Researcher: The target is a DUF6916 domain-containing protein from an unclassified Rhodanobacter.

Target sequence: MSYLELHHFLPHLNEIFASSYNDEPVAFILVEATPLGMTSASRQPFSLLFFCERAEVMPQSLYQLRHSIMGDFAIFMVPIARQANGFIYQAVFN

Starting nanobody, numbered sequentially along the chain: QVQLVETGGGLVQPGGSLRLSCTASGFTLEDYIATWYRQAPGKQRELVAVIGRDGSRTNYTDSVRGRFTISRDNTKNMVYLQMNSLKPEDTAVYYCNVVGLDSWGQGTQVTVSS

Computed backbone of the complex, before any changes:
Amino acid sequence: MSYLELHHFLPHLNEIFASSYNDEPVAFILVEATPLGMTSASRQPFSLLFFCERAEVMPQSLYQLRHSIMGDFAIFMVPIARQANGFIYQAVFN
Amino acid sequence: QVQLVETGGGLVQPGGSLRLSCTASGFTLEDYIATWYRQAPGKQRELVAVIGRDGSRTNYTDSVRGRFTISRDNTKNMVYLQMNSLKPEDTAVYYCNVVGLDSWGQGTQVTVSS
Repeated sequence: MSYLELHHFLPHLNEIFASSYNDEPVAFILVEATPLGMTSASRQPFSLLFFCERAEVMPQSLYQLRHSIMGDFAIFMVPIARQANGFIYQAVFN
Repeated sequence: QVQLVETGGGLVQPGGSLRLSCTASGFTLEDYIATWYRQAPGKQRELVAVIGRDGSRTNYTDSVRGRFTISRDNTKNMVYLQMNSLKPEDTAVYYCNVVGLDSWGQGTQVTVSS
């Protein structure tokens, strides 16, 4: 997958994207996918929010994700909020 | 008081089936993405299945895809996990939860053994 666009993620809301952190498996749930700003001729910027259940936040980093249909890709995510049973991570595509 | 109660676990032979139920009280389950997790002895709790608020979107970890089905009945404030073609590696305590609440039930033990 060479380019990731908002329309690639929208069918997969509430779906599991597998990853790892410190050699342990982690699972991200895609909970939100939204456009950012105005659509341009070249690319629509967008935001993805992922939830991961954990006791401690994981750092902003490049995460290797695996999804049953979308395949394998790397995504840069930043923790942006604490939920009661985990954390929300944001990926922004420009 | 927010509470989640898991039931339906038991001892079953390989290839068998079980249906787990999760009863939510103290909150409206319909407002949340619901989940099932499992934890085998000596392992981290792992996400198994996810279902969206209205039940129309579901997803599964690879190891259970095609064998497990998550469903919900928002009028009864319940979530279910139908487990078919059970394998010994499915042996674990199963927990339901939702995204955004810090409340874990006791779980329900599933043991797949001959």

Modeller: Every structure and outcome here is computed, and no binding has been measured.

Researcher: What's the verdict on changing the binder's Leu101 to Gly, in CDR3?

Modeller: Very unfavourable, with much weaker predicted binding. Leu101 hydrogen-bonds through its backbone to the target's Asn85, and the variant has no reliable pose. Glycine retains the backbone groups, but its flexibility may unsettle the loop that presents them.

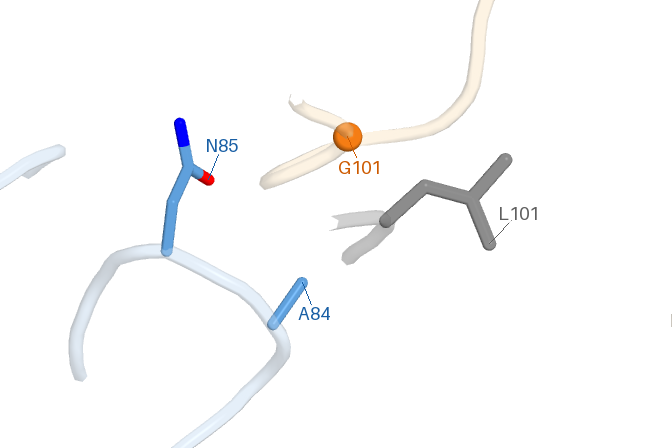
Leu101 to Gly near target Ala84 and Asn85, with the old side chain gray, the new residue orange and target residues blue. These views use one predicted model apiece and draw its polar contacts as dashes; the discussion ignores those that don't recur across predictions.

Researcher: Does Leu101 to Thr favour binding or disfavour it?

Modeller: It strongly disfavours it in the prediction. No dependable pose emerges, so the bond to target Asn85 can't be assessed. Threonine's hydroxyl may be unwelcome where leucine offers only hydrocarbon.

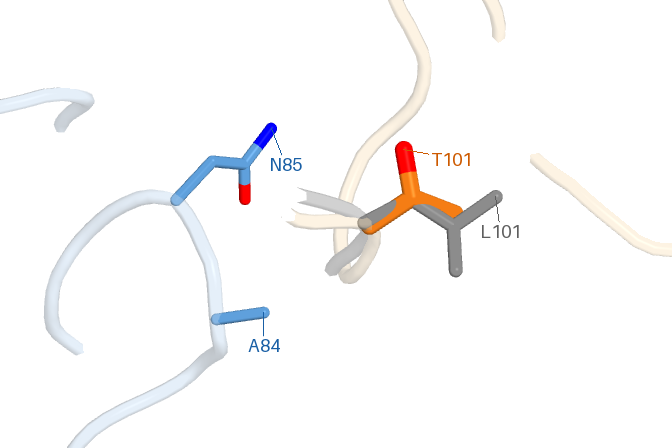
Leu101 to Thr beside target Ala84 and Asn85.

Researcher: If we change Asp102 to Asn, also in CDR3, do we lose affinity?

Modeller: Yes, predicted affinity falls. Asp102 rests against target Ala84, while the variant's placement is uncertain. Asparagine is similar in size but neutral, so the charge may matter, though contact with an alanine doesn't explain why.

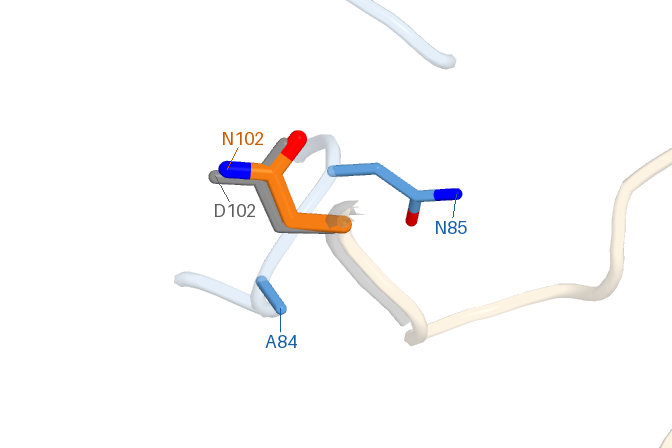
Asp102 to Asn beside target Ala84 and Asn85.

Researcher: Does Ile33 to Asn, in CDR1, weaken or strengthen binding?

Modeller: It's predicted to weaken it greatly. Ile33 lies against the target's Asn14 and Val31, and without it no convincing complex forms. A polar amide is probably a poor partner for the valine's hydrocarbon.

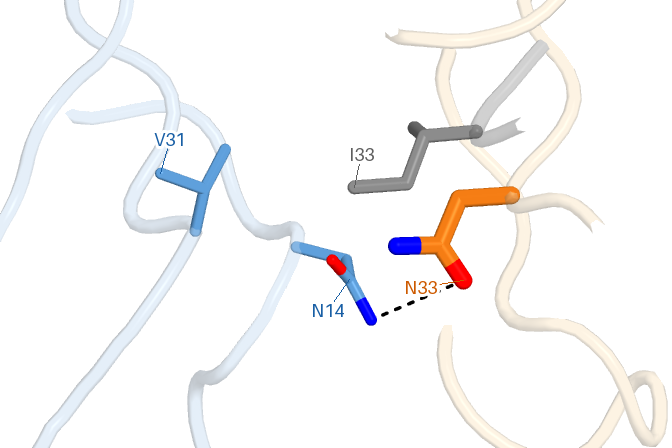
Ile33 to Asn with target Asn14 and Val31.

Researcher: Sum up the binding consequence of Asn59 to Leu, in CDR2.

Modeller: A steep predicted decline. Asn59 touches target Glu15 and hydrogen-bonds to the backbone of target Ile16. Leucine's side chain cannot make that bond, which may be why the variant has no settled pose.

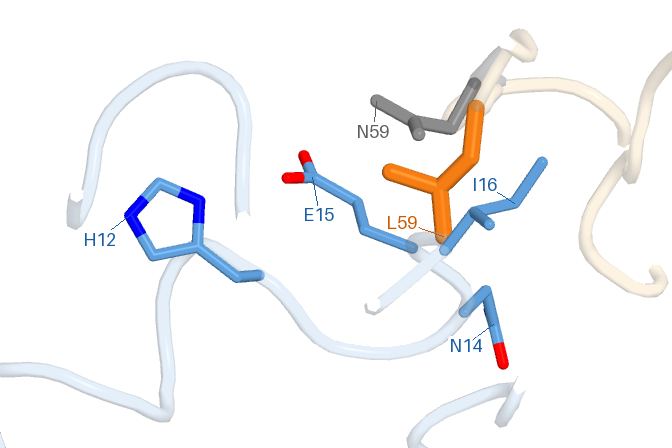
Asn59 to Leu, overlaid on the earlier design's pose, with target His12, Asn14, Glu15 and Ile16.

Researcher: What's the verdict on Val99 to Ile, in CDR3?

Modeller: Favourable: predicted binding improves, and this candidate becomes the current lead. Valine contacts target Phe51, whereas isoleucine reaches both Phe51 and Ile29. The extra carbon seems to fill this hydrophobic patch better. The binder's Asn59 also settles against target Ile16.

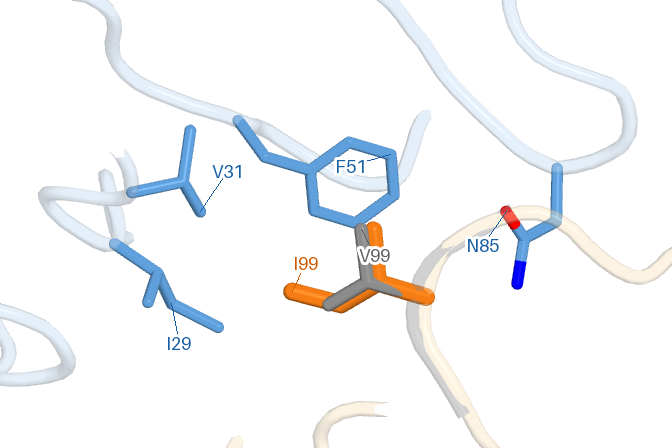
Val99 to Ile among target Ile29, Val31, Phe51 and Asn85.

Researcher: With Ile99 in place, does Asp102 to Ser favour binding?

Modeller: No, the prediction heavily disfavours it. Serine still touches target Ala84. Elsewhere, binder Arg57 gains a hydrogen bond to target Leu10's backbone, and binder Asn59 loses its packing against Ile16. These shifts don't readily explain so large a drop, but both replacements at 102 remove a negative charge.

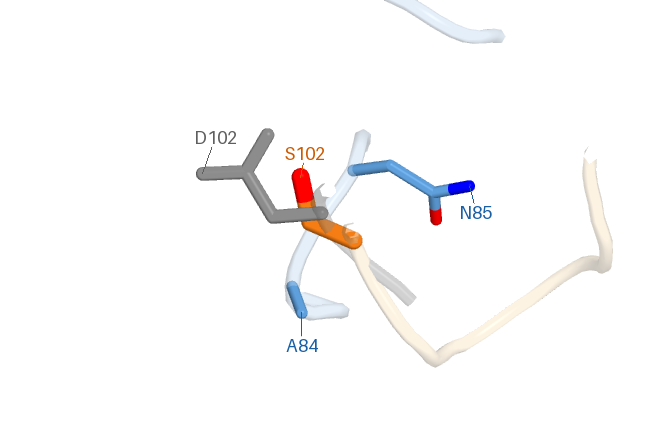
Asp102 to Ser beside target Ala84 and Asn85.

Researcher: If we make Leu101 to Thr in the current lead, do we lose affinity?

Modeller: Yes, predicted affinity drops sharply. Leucine's backbone bond to target Asn85 again gives way to an uncertain pose. Having Ile99 doesn't rescue threonine.

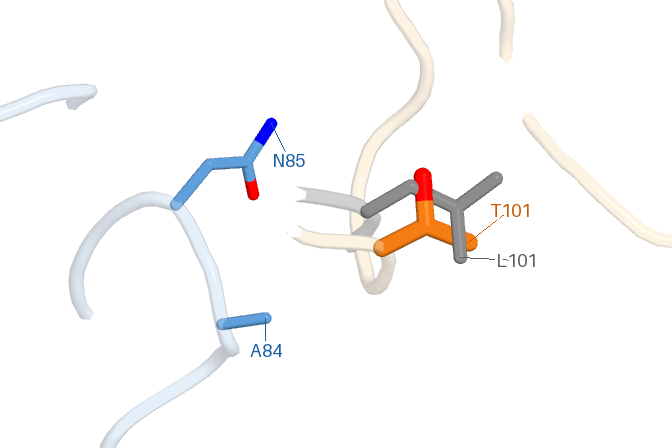
Leu101 to Thr in the Ile99 design, beside target Ala84 and Asn85.

Researcher: Does Thr35 to Asn, in CDR1, weaken or strengthen binding?

Modeller: It weakens predicted binding severely. Thr35 only grazes target Ile29, yet the variant can't be placed reliably. So light a contact explains little. Asparagine might sit badly beside that nonpolar residue, or disturb the nanobody's own strand.

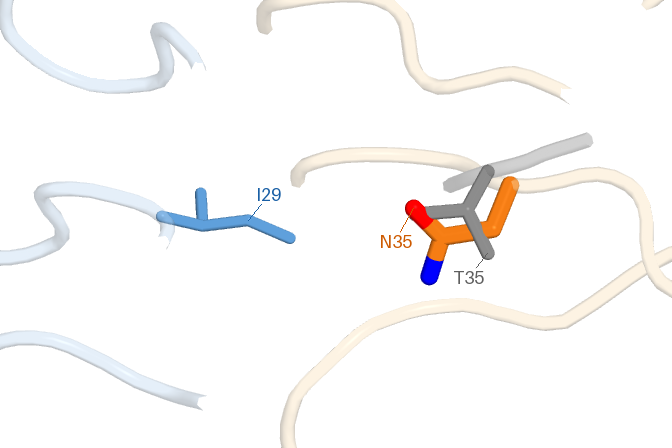
Thr35 to Asn near target Ile29.

Researcher: What does Ile99 to Trp do to binding?

Modeller: A major predicted decline. Isoleucine nestles against target Ile29 and Phe51, while tryptophan yields no trustworthy pose. The patch apparently has room for a little more than valine, but not for a bulky double ring.

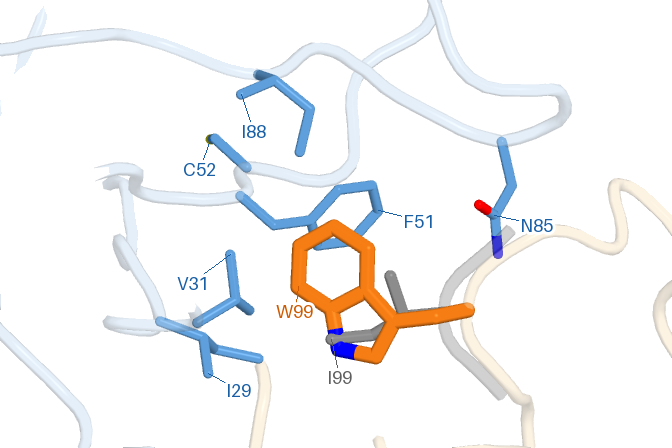
Ile99 to Trp, overlaid on the earlier design's pose, with target Ile29, Val31, Phe51, Cys52, Asn85 and Ile88.

Researcher: What's the verdict on Leu101 to Val?

Modeller: Favourable, with stronger predicted binding, so Val101 joins Ile99 in the current lead. The backbone bond to target Asn85 is there before and after, so contacts don't explain the gain. Valine has nearly threonine's shape, with a methyl in place of the hydroxyl. Together with the glycine result, that suggests a preference for a compact nonpolar side chain.

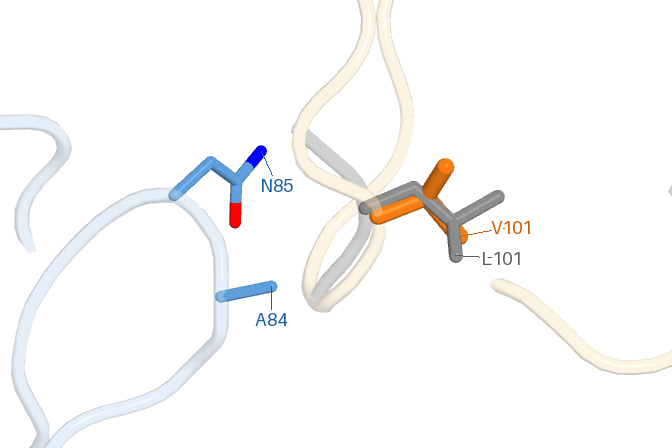
Leu101 to Val beside target Ala84 and Asn85.

Researcher: Does Asn59 to Lys favour binding or disfavour it?

Modeller: It's expected to disfavour it strongly. Asparagine contacts target Glu15 and bonds to Ile16's backbone. Lysine could in principle pair with the glutamate, but no credible pose results. Since leucine also fares badly, the short amide's hydrogen-bonding geometry probably matters.

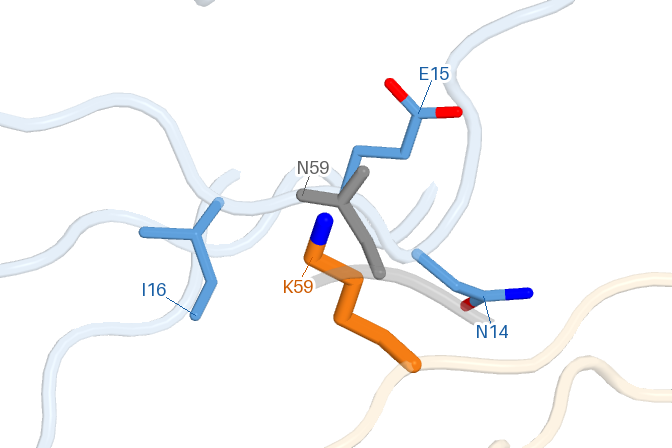
Asn59 to Lys with target Asn14, Glu15 and Ile16.

Researcher: If we change Arg57 to Gly, in CDR2, do we lose affinity?

Modeller: Yes, a great deal, by the prediction. Arg57 hydrogen-bonds to the backbone of target Pro11 and lies along Leu13 and Asn14. Glycine loses the bond and just brushes the latter residues. Arginine's reach and polar tip appear to secure this edge of the interface.

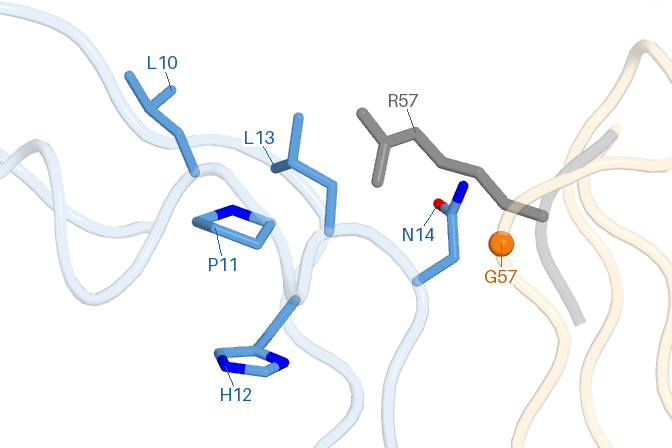
Arg57 to Gly with target Leu10, Pro11, His12, Leu13 and Asn14.

Researcher: Does Gly100 to Leu, in CDR3, weaken or strengthen binding?

Modeller: It weakens modelled binding drastically. Gly100 makes a backbone hydrogen bond to target Asn85, and with leucine the pose is unresolved. A side chain may crowd this close approach, or prevent a bend that glycine allows.

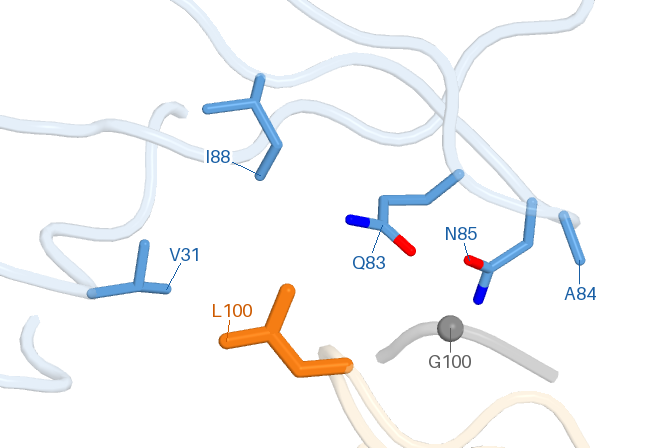
Gly100 to Leu with target Val31, Gln83, Ala84, Asn85 and Ile88.

Researcher: Briefly, what follows for binding from Val50 to Asn, in CDR2?

Modeller: A large predicted decline. Val50 sits against target Asn14, Ile16 and Ile29, and the variant finds no clear placement. Burying an amide against the isoleucines would probably cost it bonds to water with little in return.

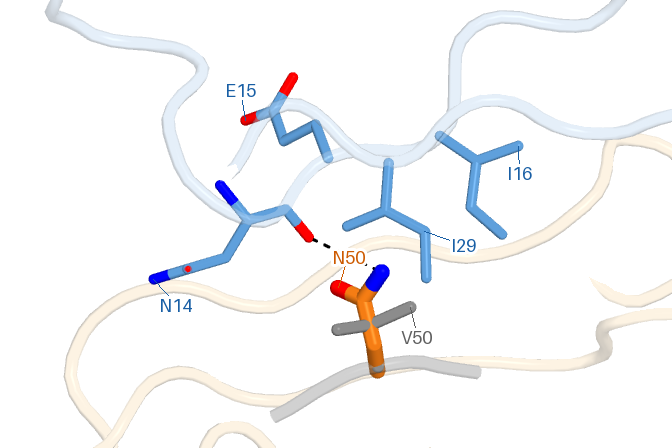
Val50 to Asn with target Asn14, Glu15, Ile16 and Ile29.

Researcher: What's the verdict on the binder's Arg53 to Lys, in CDR2?

Modeller: Favourable: predicted binding improves, and Lys53 is carried forward. Both residues are positively charged and neither makes a lasting contact with the target, so the interface offers no explanation.

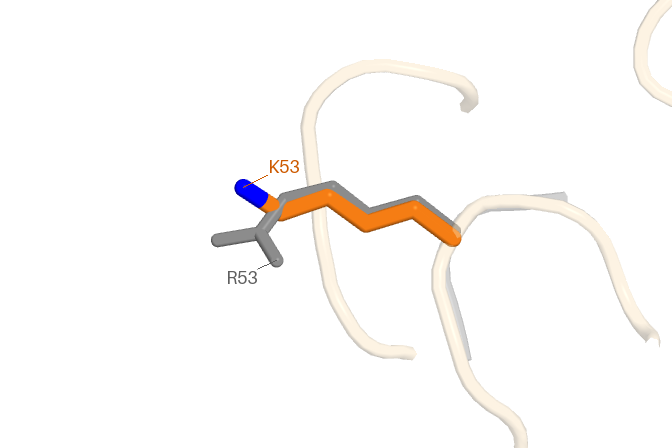
Arg53 to Lys, with no target residue close enough to be drawn.

Researcher: Which candidate is best overall?

Modeller: The one combining Val99 to Ile, Leu101 to Val and Arg53 to Lys. Its predicted binding is far better than the starting design's, and its interface is modelled with confidence.

Final sequence: QVQLVETGGGLVQPGGSLRLSCTASGFTLEDYIATWYRQAPGKQRELVAVIGKDGSRTNYTDSVRGRFTISRDNTKNMVYLQMNSLKPEDTAVYYCNVIGVDSWGQGTQVTVSS

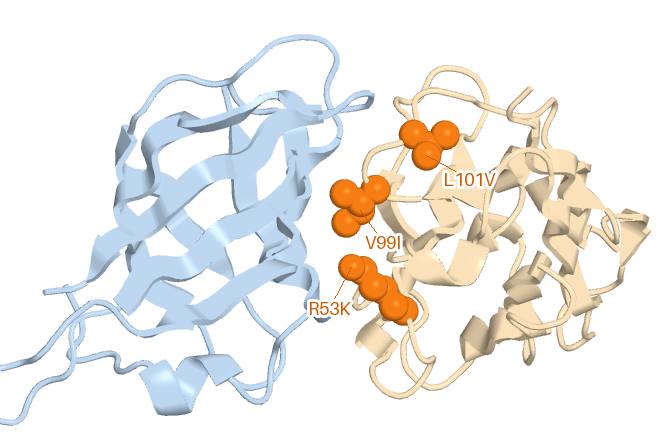
The final complex, with the target pale blue, the binder pale orange and side chains that differ from the start as orange spheres.

Researcher: What does this target want from a binder?

Modeller: The predictions favour moderately sized hydrophobic side chains against the target's Ile16, Ile29, Val31 and Phe51, supplied by the binder's Ile33, Val50 and Ile99. In CDR3, they favour backbone hydrogen bonds from Val98, Gly100 and Val101 to target Asn85, with glycine kept at 100, a compact nonpolar residue at 101 and aspartate at 102. In CDR2, they favour Arg57 and Asn59 bonding to the target's backbone at Pro11 and Ile16.

The binder's framework contributes too, though no replacement tests it. Leu47 meets target Ile16, Ala27 and Ile29, while Tyr37 and Trp104 flank target Glu53, which forms a salt bridge with binder Arg45.

The predictions argue against asparagine at 33, 35 or 50, tryptophan at 99, leucine at 100, glycine or threonine at 101, and giving up Arg57, Asn59 or Asp102. Conservative replacements fare best, though even a similar shape can fare poorly when polarity or charge changes.